The target is the cobalamin biosynthesis protein CbiX from Orenia, or possibly one domain of it. The binder is a helical minibinder of 89 residues.

Target sequence: MAEGIILLSHGSKSALANQELLTLRRKLEEDLELRVKEANLQFSDPDFWQAVEEMTKENIEIITIIPLFVFAGKHVKVDLPKLLSEARNKYPRLTIKATSHLADGDNLLKDLIKAKLNNFS

Starting binder sequence: SDDFDEEDIKLFKKILSEVREELKNGNDKSLARILANILADDLIAIYSDSDGKDEEIVARIEEKENRMYDDSDESIEEFLDFLDSLVSQ

Co-folded model of the target and the binder:
Amino acid sequence: MAEGIILLSHGSKSALANQELLTLRRKLEEDLELRVKEANLQFSDPDFWQAVEEMTKENIEIITIIPLFVFAGKHVKVDLPKLLSEARNKYPRLTIKATSHLADGDNLLKDLIKAKLNNFS
Amino acid sequence: SDDFDEEDIKLFKKILSEVREELKNGNDKSLARILANILADDLIAIYSDSDGKDEEIVARIEEKENRMYDDSDESIEEFLDFLDSLVSQ
């Protein structure tokens, strides 16, 4: 089954920060050989729904969401579970998984980012 | 007014320490900037969500975030120190 990753960000008004996230996305796609898209909760395109829709148009059937959040505040405890529930209802044929937030016990994304960016230079 | 969970502060500071270590080891600055931006975006969301409208703090985070692209370790370290100061109160 085709798999993809969504890097879920708060979004940023900084064009330079947004551009660097796109560079990370591209490198992760190359190194993981999986489709990777960014998705923003606010401020920037694509939003979460645009990213999910684009992946379904690419025949992706399994989406793993990696939240780029450190704090387990309202966004992690309330907004993300609600968003996942809505996505599963809207796209019942998708398998939607989420990792814990970035700083939780899930070090894989950080270690993967570190390893891939060191190869960039 | 403790707006930050103590466990989240510890994790935030752990990531700050890792970013500082990446800079010291002469690793690619892009990783340091990306991680710093992730930390900064968390704080912007928190301060933007408050009724107090901490617009000055948000504006300062955004300004220093932009300055981080001066392509110097000093600019990145200044940003990390500022972020650290925000969670250490």

The site on the target takes in the loops at His10 to Ser14, Leu68 to Gly73 and His101 to Leu108, along with a helix carrying Leu16, Ala17 and Glu20. Every structure and binding outcome here is computed, not measured. Each round edits the current lead, which is initially the starting binder.

Round 1 makes Leu31→Trp and Asp42→Phe. For binding to the target, the pair is predicted to be strongly detrimental, and no reliable complex emerges. Both positions lie in binder helix 2, where Leu31 rests on target Ile113 and Leu117, and Asp42 hydrogen-bonds to target His10 and the backbone of Val70 and Phe71. Phenylalanine cannot accept those bonds, though the bulky tryptophan may also contribute.

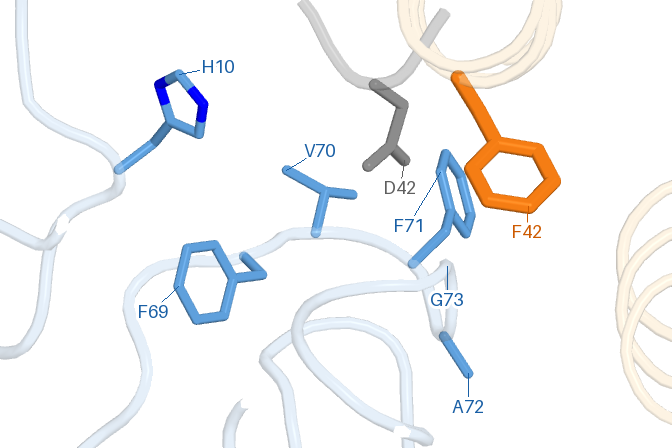
Asp42→Phe beside target His10 and Phe69 to Gly73, with the old side chain gray, the new one orange and target residues blue. Each close-up shows one of several predicted models, with close polar atoms joined by dashes; the text goes by what most predictions agree on, which may be fewer bonds.

Round 2 makes Asp8→Ile. According to the prediction, this makes the binder much worse at holding the target, and its placement becomes uncertain. In helix 1, Asp8 lies against target Phe71 and hydrogen-bonds to the backbone of Ala72. Isoleucine offers only hydrocarbon, which suggests that this polar contact matters even beside an aromatic ring.

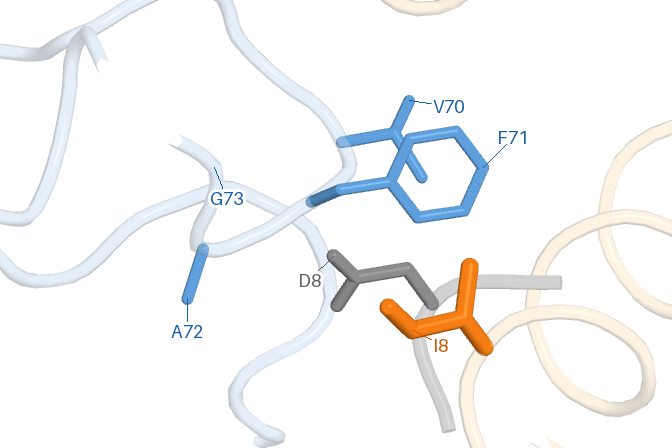
Asp8→Ile with target Val70, Phe71, Ala72 and Gly73.

Round 3 combines Phe4→Leu, Asp42→Tyr and Ala45→Ile. The computed effect is a probable severe impairment, without a dependable binding pose. In the lead, the binder's loop residue Phe4 touches target Phe71, and Ala45 sits against target His10. Tyrosine probably cannot reproduce the compact bonding of Asp42, and isoleucine may crowd the histidine, but the effects cannot be separated.

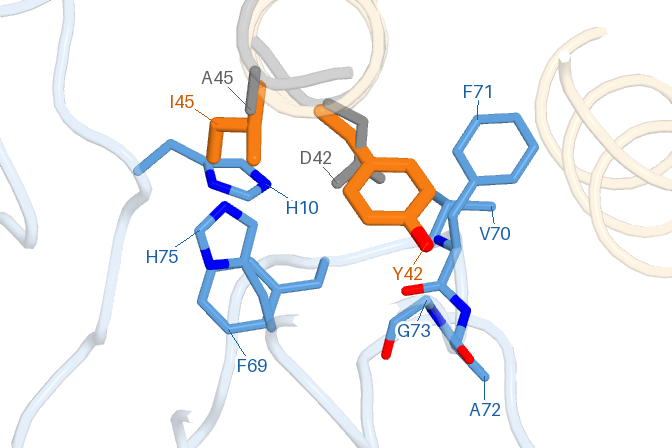
Asp42→Tyr and Ala45→Ile near target His10, Phe69 to Gly73 and His75.

Round 4 combines Phe4→Tyr, Asp8→His and Phe12→Pro. These leave a far weaker predicted binder, with no trustworthy docking. All three original residues touch target Phe71, and Phe12 also covers Val70. Besides removing the aspartate, the edits put proline into helix 1, which may distort it.

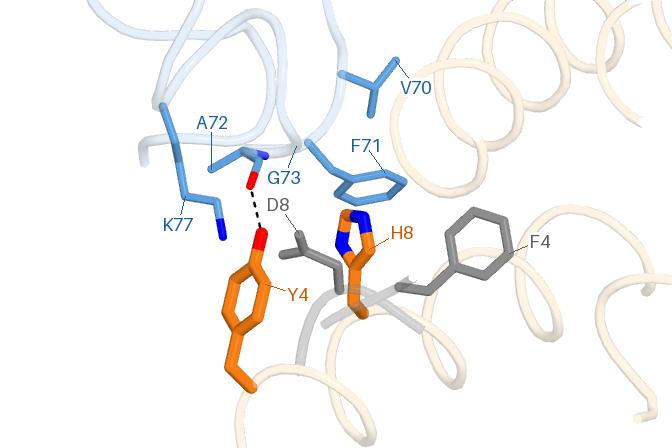
Asp8→His and Phe4→Tyr near target Val70 to Gly73 and Lys77.

Round 5 makes Phe4→Leu, Glu18→Val and Arg33→Gln. With these, the modelled binder may well bind much less avidly, and no clear pose is found. Neutral side chains cannot keep the salt bridges from binder Glu18 to target Lys110 and from binder Arg33 to target Glu20. Those losses, or the smaller side chain beside target Phe71, could be responsible.

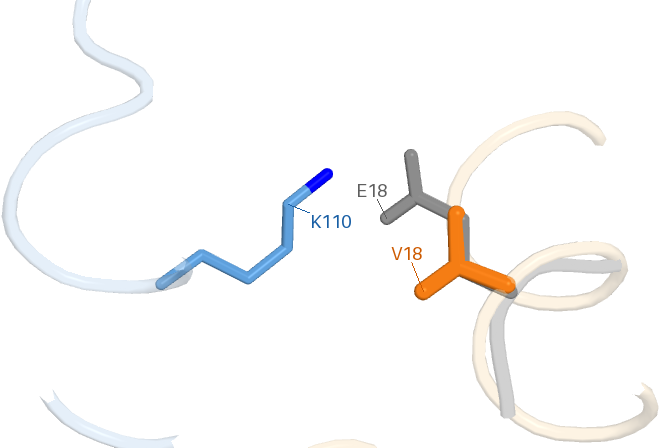
Glu18→Val beside target Lys110.

Round 6 makes Leu11→Phe. After this edit, the binder is expected to roughly match the current lead in affinity. The ring keeps leucine's contacts from helix 1 to target Val70 and Ala103, and also reaches Leu102 and Asp104. There seems to be room for a larger hydrophobe but no evident reward, so Leu11 stays.

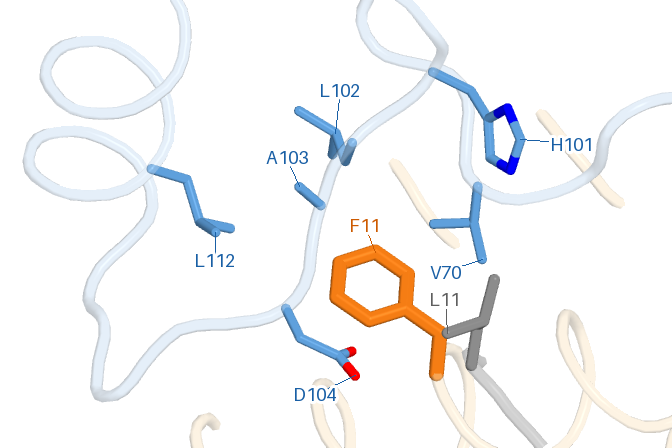
Leu11→Phe with target Val70, His101 to Asp104 and Leu112.

Round 7 makes Leu43→Asp. For binding, this is predicted to be highly detrimental, and the complex can no longer be placed with confidence. Leu43, in helix 2, is part of the nonpolar surface around target Phe71. A carboxylate there would probably give up water without gaining a polar partner.

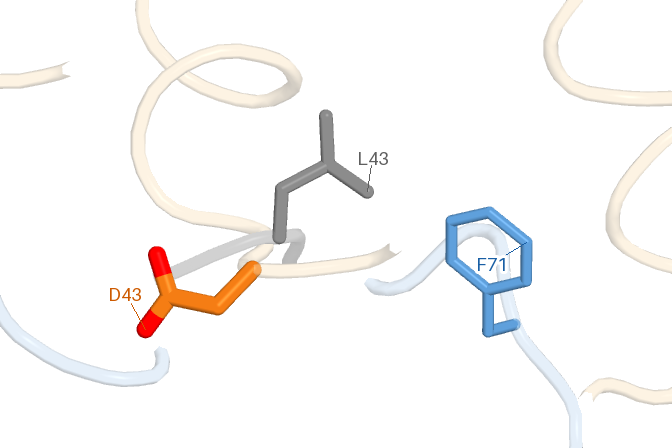
Leu43→Asp beside target Phe71.

Round 8 combines Asp8→Phe, Ala45→Asn and Asn66→Tyr. According to the prediction, they make the binder far worse at holding the target, leaving its pose unresolved. Asp8's bond to target Ala72 is again removed, a larger residue faces target His10, and helix 3 gives up the asparagine that bonds to target Ser14. Given round 2, losing Asp8 might be enough.

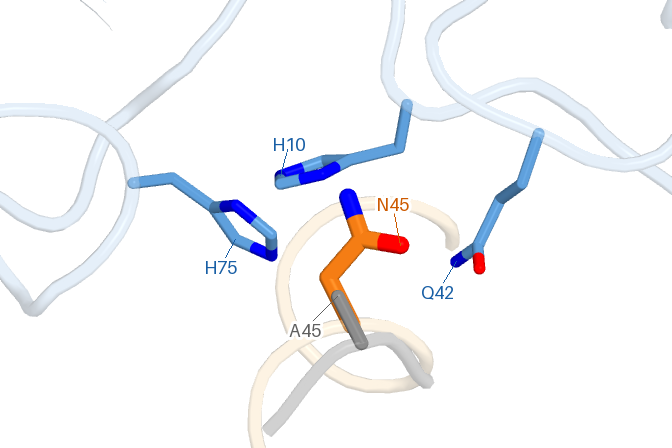
Ala45→Asn with target His10, Gln42 and His75.

Round 9 combines Glu22→Trp, Asp42→Tyr and Leu43→Phe. The modelled result is a probable major impairment, with no credible complex. Helix 1 loses the glutamate that pairs with target Lys114, while helix 2 puts neighboring rings beside the target's Phe71 loop. Replacing Asp42 is a recurring suspect, though it is not isolated.

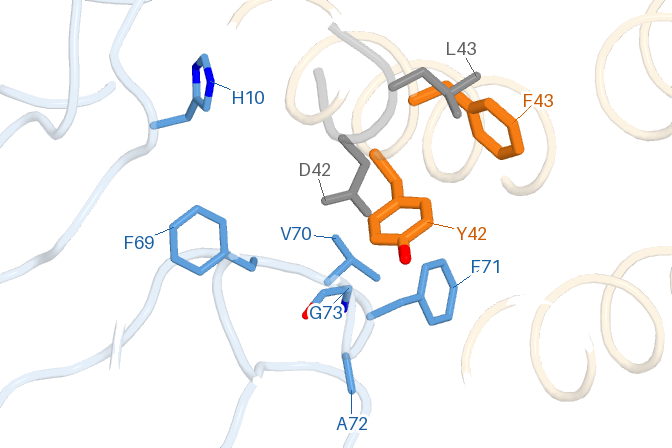
Asp42→Tyr and Leu43→Phe with target His10 and Phe69 to Gly73.

Round 10 pairs Glu22→Ala with Leu43→Phe. This leaves a weaker predicted binder, though one that still docks. Ala22 trades the salt bridge to target Lys114 for contact with Leu117, and Phe43 meets target Phe71 as leucine did. The ring can evidently be accommodated, but which edit causes the decline is unclear.

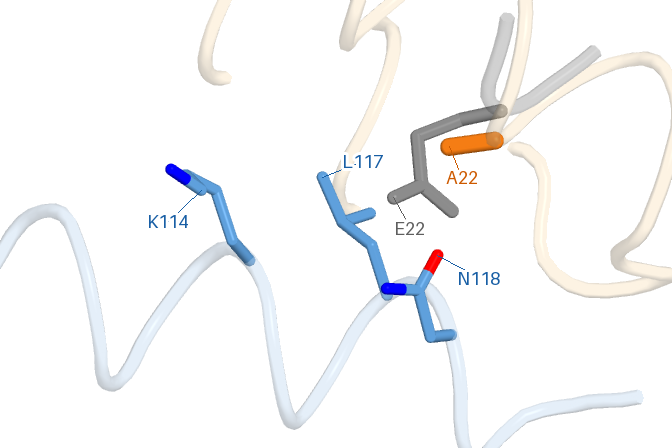
Glu22→Ala with target Lys114, Leu117 and Asn118.

Round 11 pairs Asn27→Leu with Glu62→Pro. With these, the binder may well bind far less avidly, as the prediction finds no settled pose. Asn27, in a binder loop, has no persistent target contact, and Glu62 only grazes target Lys13. The contacts explain little, though proline within helix 3 could disturb the fold.

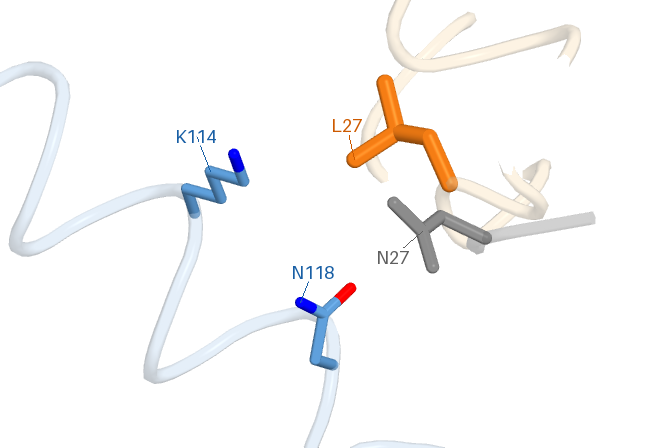
Asn27→Leu near target Lys114 and Asn118.

Round 12 pairs Phe12→Ile with Ile46→Arg. After these edits, the binder shows a predicted loss in affinity relative to the current lead. Ile12 keeps target Phe71 but no longer reaches Val70, and Arg46 only brushes the Phe71 ring that isoleucine lay against. Binder Leu43 also loses that ring, and Glu18 its salt bridge. New contacts from binder Leu11 and Leu35 apparently do not compensate.

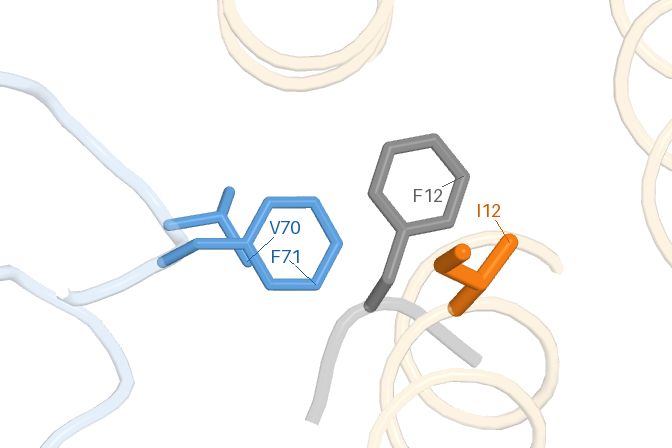
Phe12→Ile with target Val70 and Phe71.

Round 13 combines Leu11→Gln, Phe12→Trp and Tyr69→Asn. For binding, the set is predicted to be very detrimental, yielding no reliable arrangement. Position 11 turns polar beside target Val70, and position 12 grows bulkier. In helix 3, asparagine is probably too short to cover target Leu16, Ala17 and Glu20 as Tyr69 does. Any of these could contribute.

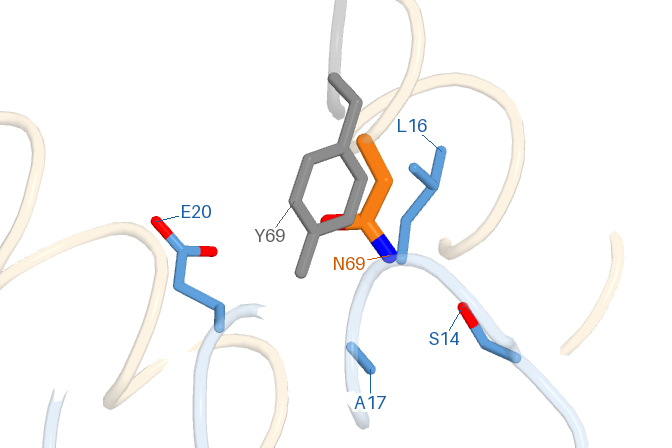
Tyr69→Asn with target Ser14, Leu16, Ala17 and Glu20.

Round 14 combines Glu18→Asp, Leu31→Lys and Asp41→Ala. According to the prediction, they make the binder worse at holding the target. The shorter Asp18 loses target Lys110 and finds no lasting partner. Lys31 touches target Leu117 and bonds to its backbone but gives up Ile113, while Ala41 still meets target His10. Lost charge pairing and nonpolar contact are both plausible costs.

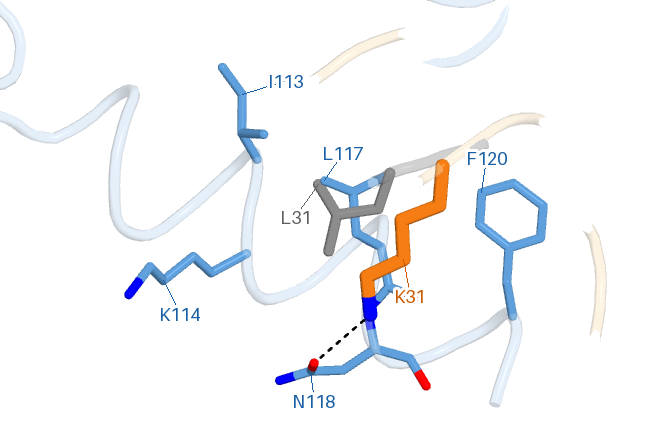
Leu31→Lys with target Ile113, Lys114, Leu117, Asn118 and Phe120.

Round 15 combines Glu22→Met, Ser30→Met and Leu35→Trp. The computed effect is a probable improvement. Leu35 had no consistent target contact, whereas Trp35 reaches from helix 2 to target Leu102, Leu109 and Leu112. Met30 exchanges serine's hydrogen bond to target Glu20 for packing against Glu20 and Thr23. Met22 loses the Lys114 salt bridge and gains nothing steady. Covering the leucine patch is an attractive explanation, but no edit is tested alone. All three enter the current lead.

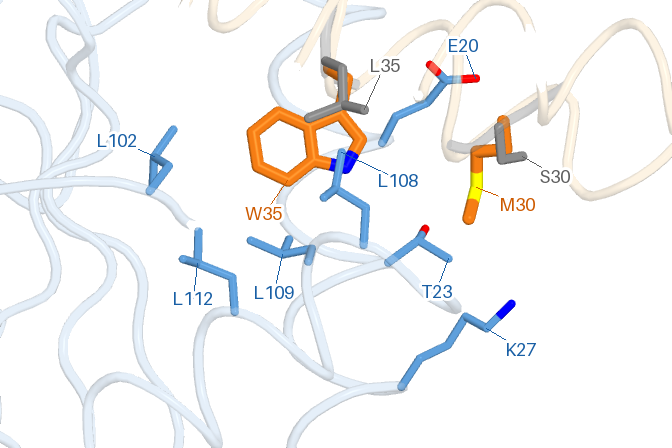
Leu35→Trp and Ser30→Met with target Glu20, Thr23, Lys27, Leu102, Leu108, Leu109 and Leu112.

Round 16 pairs Asp28→Trp with Asp42→Tyr. This leaves a much weaker predicted binder whose position is uncertain. The binder's loop residue Asp28 had been pairing with target Lys27, and Asp42 bonding to target His10, Val70 and Phe71. Large neutral rings are poorly suited to either role.

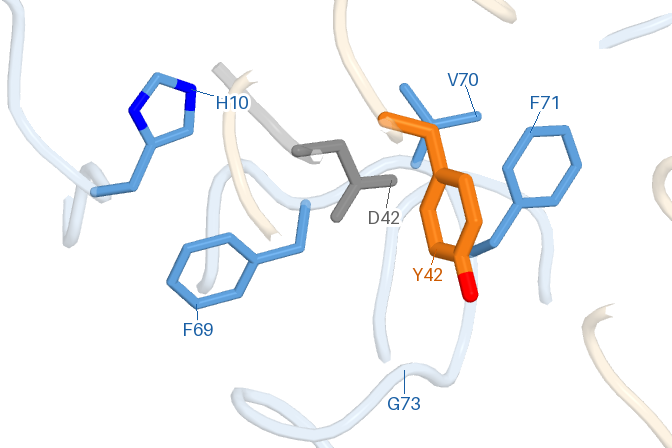
Asp42→Tyr with target His10, Phe69, Val70, Phe71 and Gly73.

Round 17 makes Asp41→Asn. With this edit, the binder may well bind more avidly, according to the calculation. Asn41 lies against target His10 just as aspartate did. Elsewhere, binder Ile15 gains packing on target Val70 and Tyr69 on Ala17, while Tyr69 loses its bond to target Glu20 and Asp42 its packing on His10. These shifts do not clearly explain the gain. Removing a negative charge next to Asp42 may help, although Ala41 did so too in a variant that lost ground alongside other edits. Asn41 is carried forward.

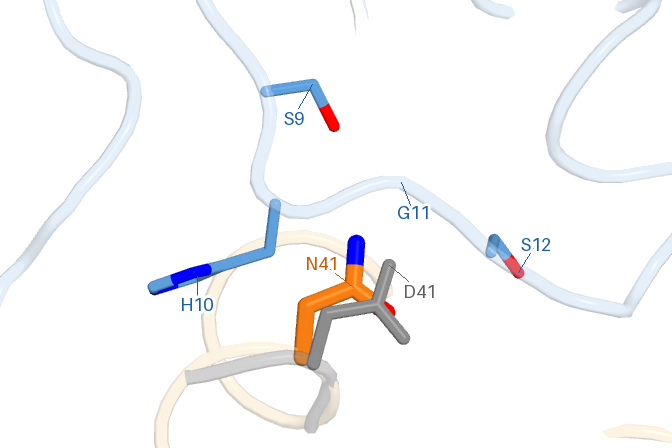
Asp41→Asn with target Ser9, His10, Gly11 and Ser12.

Round 18 pairs Phe4→Tyr with Tyr69→Val. After these edits, the binder shows a large predicted loss in affinity relative to the current lead. Tyr4 does not stay on target Phe71, and Val69 only skims Leu16, where tyrosine covered both Leu16 and Ala17. Binder Met30 also leaves target Glu20, although Asn66 gains a bond to Ser14. Weakened packing at separate parts of the site is the likely cost.

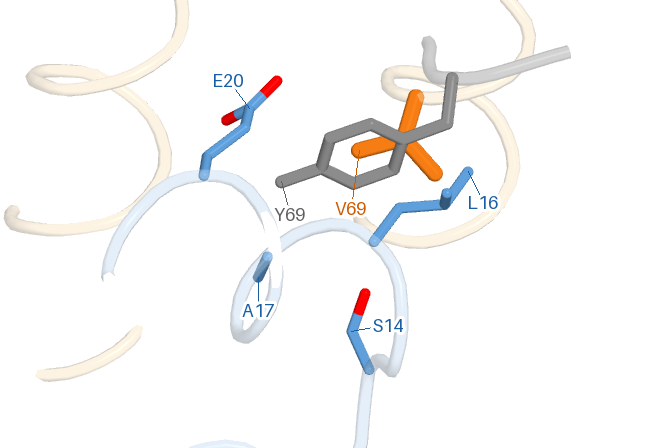
Tyr69→Val with target Ser14, Leu16, Ala17 and Glu20.

Round 19 pairs Glu18→Asp with Leu43→Phe. For binding, the pair is predicted to be beneficial, and the pose shifts. Glu18 had by now been pairing with target Lys114. Asp18 instead hydrogen-bonds to the backbone of target Gly105 and Asp106, despite the like charges of nearby Asp104 and Asp106. Phe43 keeps contact with target Phe71, and Trp35 gains Gly105. Each edit appeared earlier in a losing combination, so their value may depend on the surrounding residues and the new pose. Both are kept.

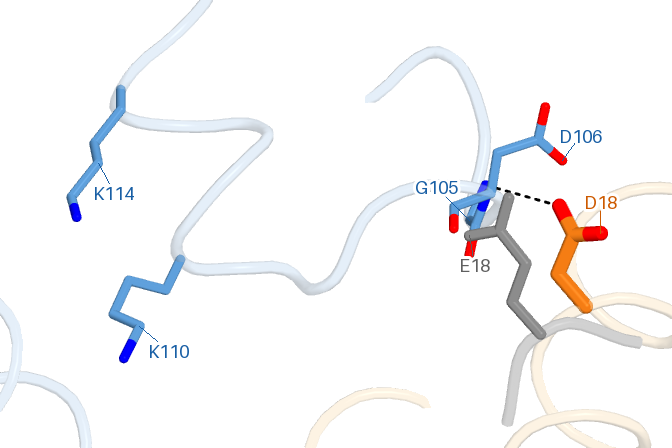
Glu18→Asp with target Gly105, Asp106, Lys110 and Lys114.

This variant is the best overall, with a confidently modelled interface and far better predicted binding than the start. It carries Glu18→Asp, Glu22→Met, Ser30→Met, Leu35→Trp, Asp41→Asn and Leu43→Phe.

Final binder sequence: SDDFDEEDIKLFKKILSDVREMLKNGNDKMLARIWANILANDFIAIYSDSDGKDEEIVARIEEKENRMYDDSDESIEEFLDFLDSLVSQ

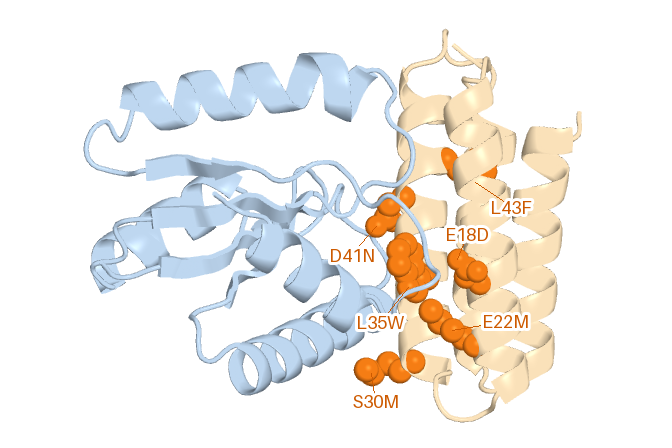
The whole final complex, with the target pale blue, the binder pale orange and side chains that differ from the start as orange spheres.

The predictions favor a binder that surrounds target Val70 and Phe71 with nonpolar side chains: phenylalanine at binder positions 4 and 12, leucine or phenylalanine at 11 and 43, and Ile15, Leu39 and Ile46. Within that surface they favor short hydrogen-bond acceptors, Asp8 and Asp42, for the target loop's backbone. The evidence is direct for Asp8, whereas Asp42 is only ever replaced alongside other edits. Beside target His10, neutral Asn41 is preferred to aspartate.

Farther out, the best model places binder Trp35 on target Leu102 and Leu109, Met30, Arg33 and Ile34 around target Glu20, and Tyr69 over target Leu16 and Ala17. Binder Asp18 bonds to the Gly105 loop, and the starting salt bridges to target Lys110 and Lys114 appear dispensable in this setting. The predictions disfavor losing Asp8 or putting aspartate at 43. Less directly, they also argue against aromatic rings at 42, small residues at 69 and proline inside the binder's helices.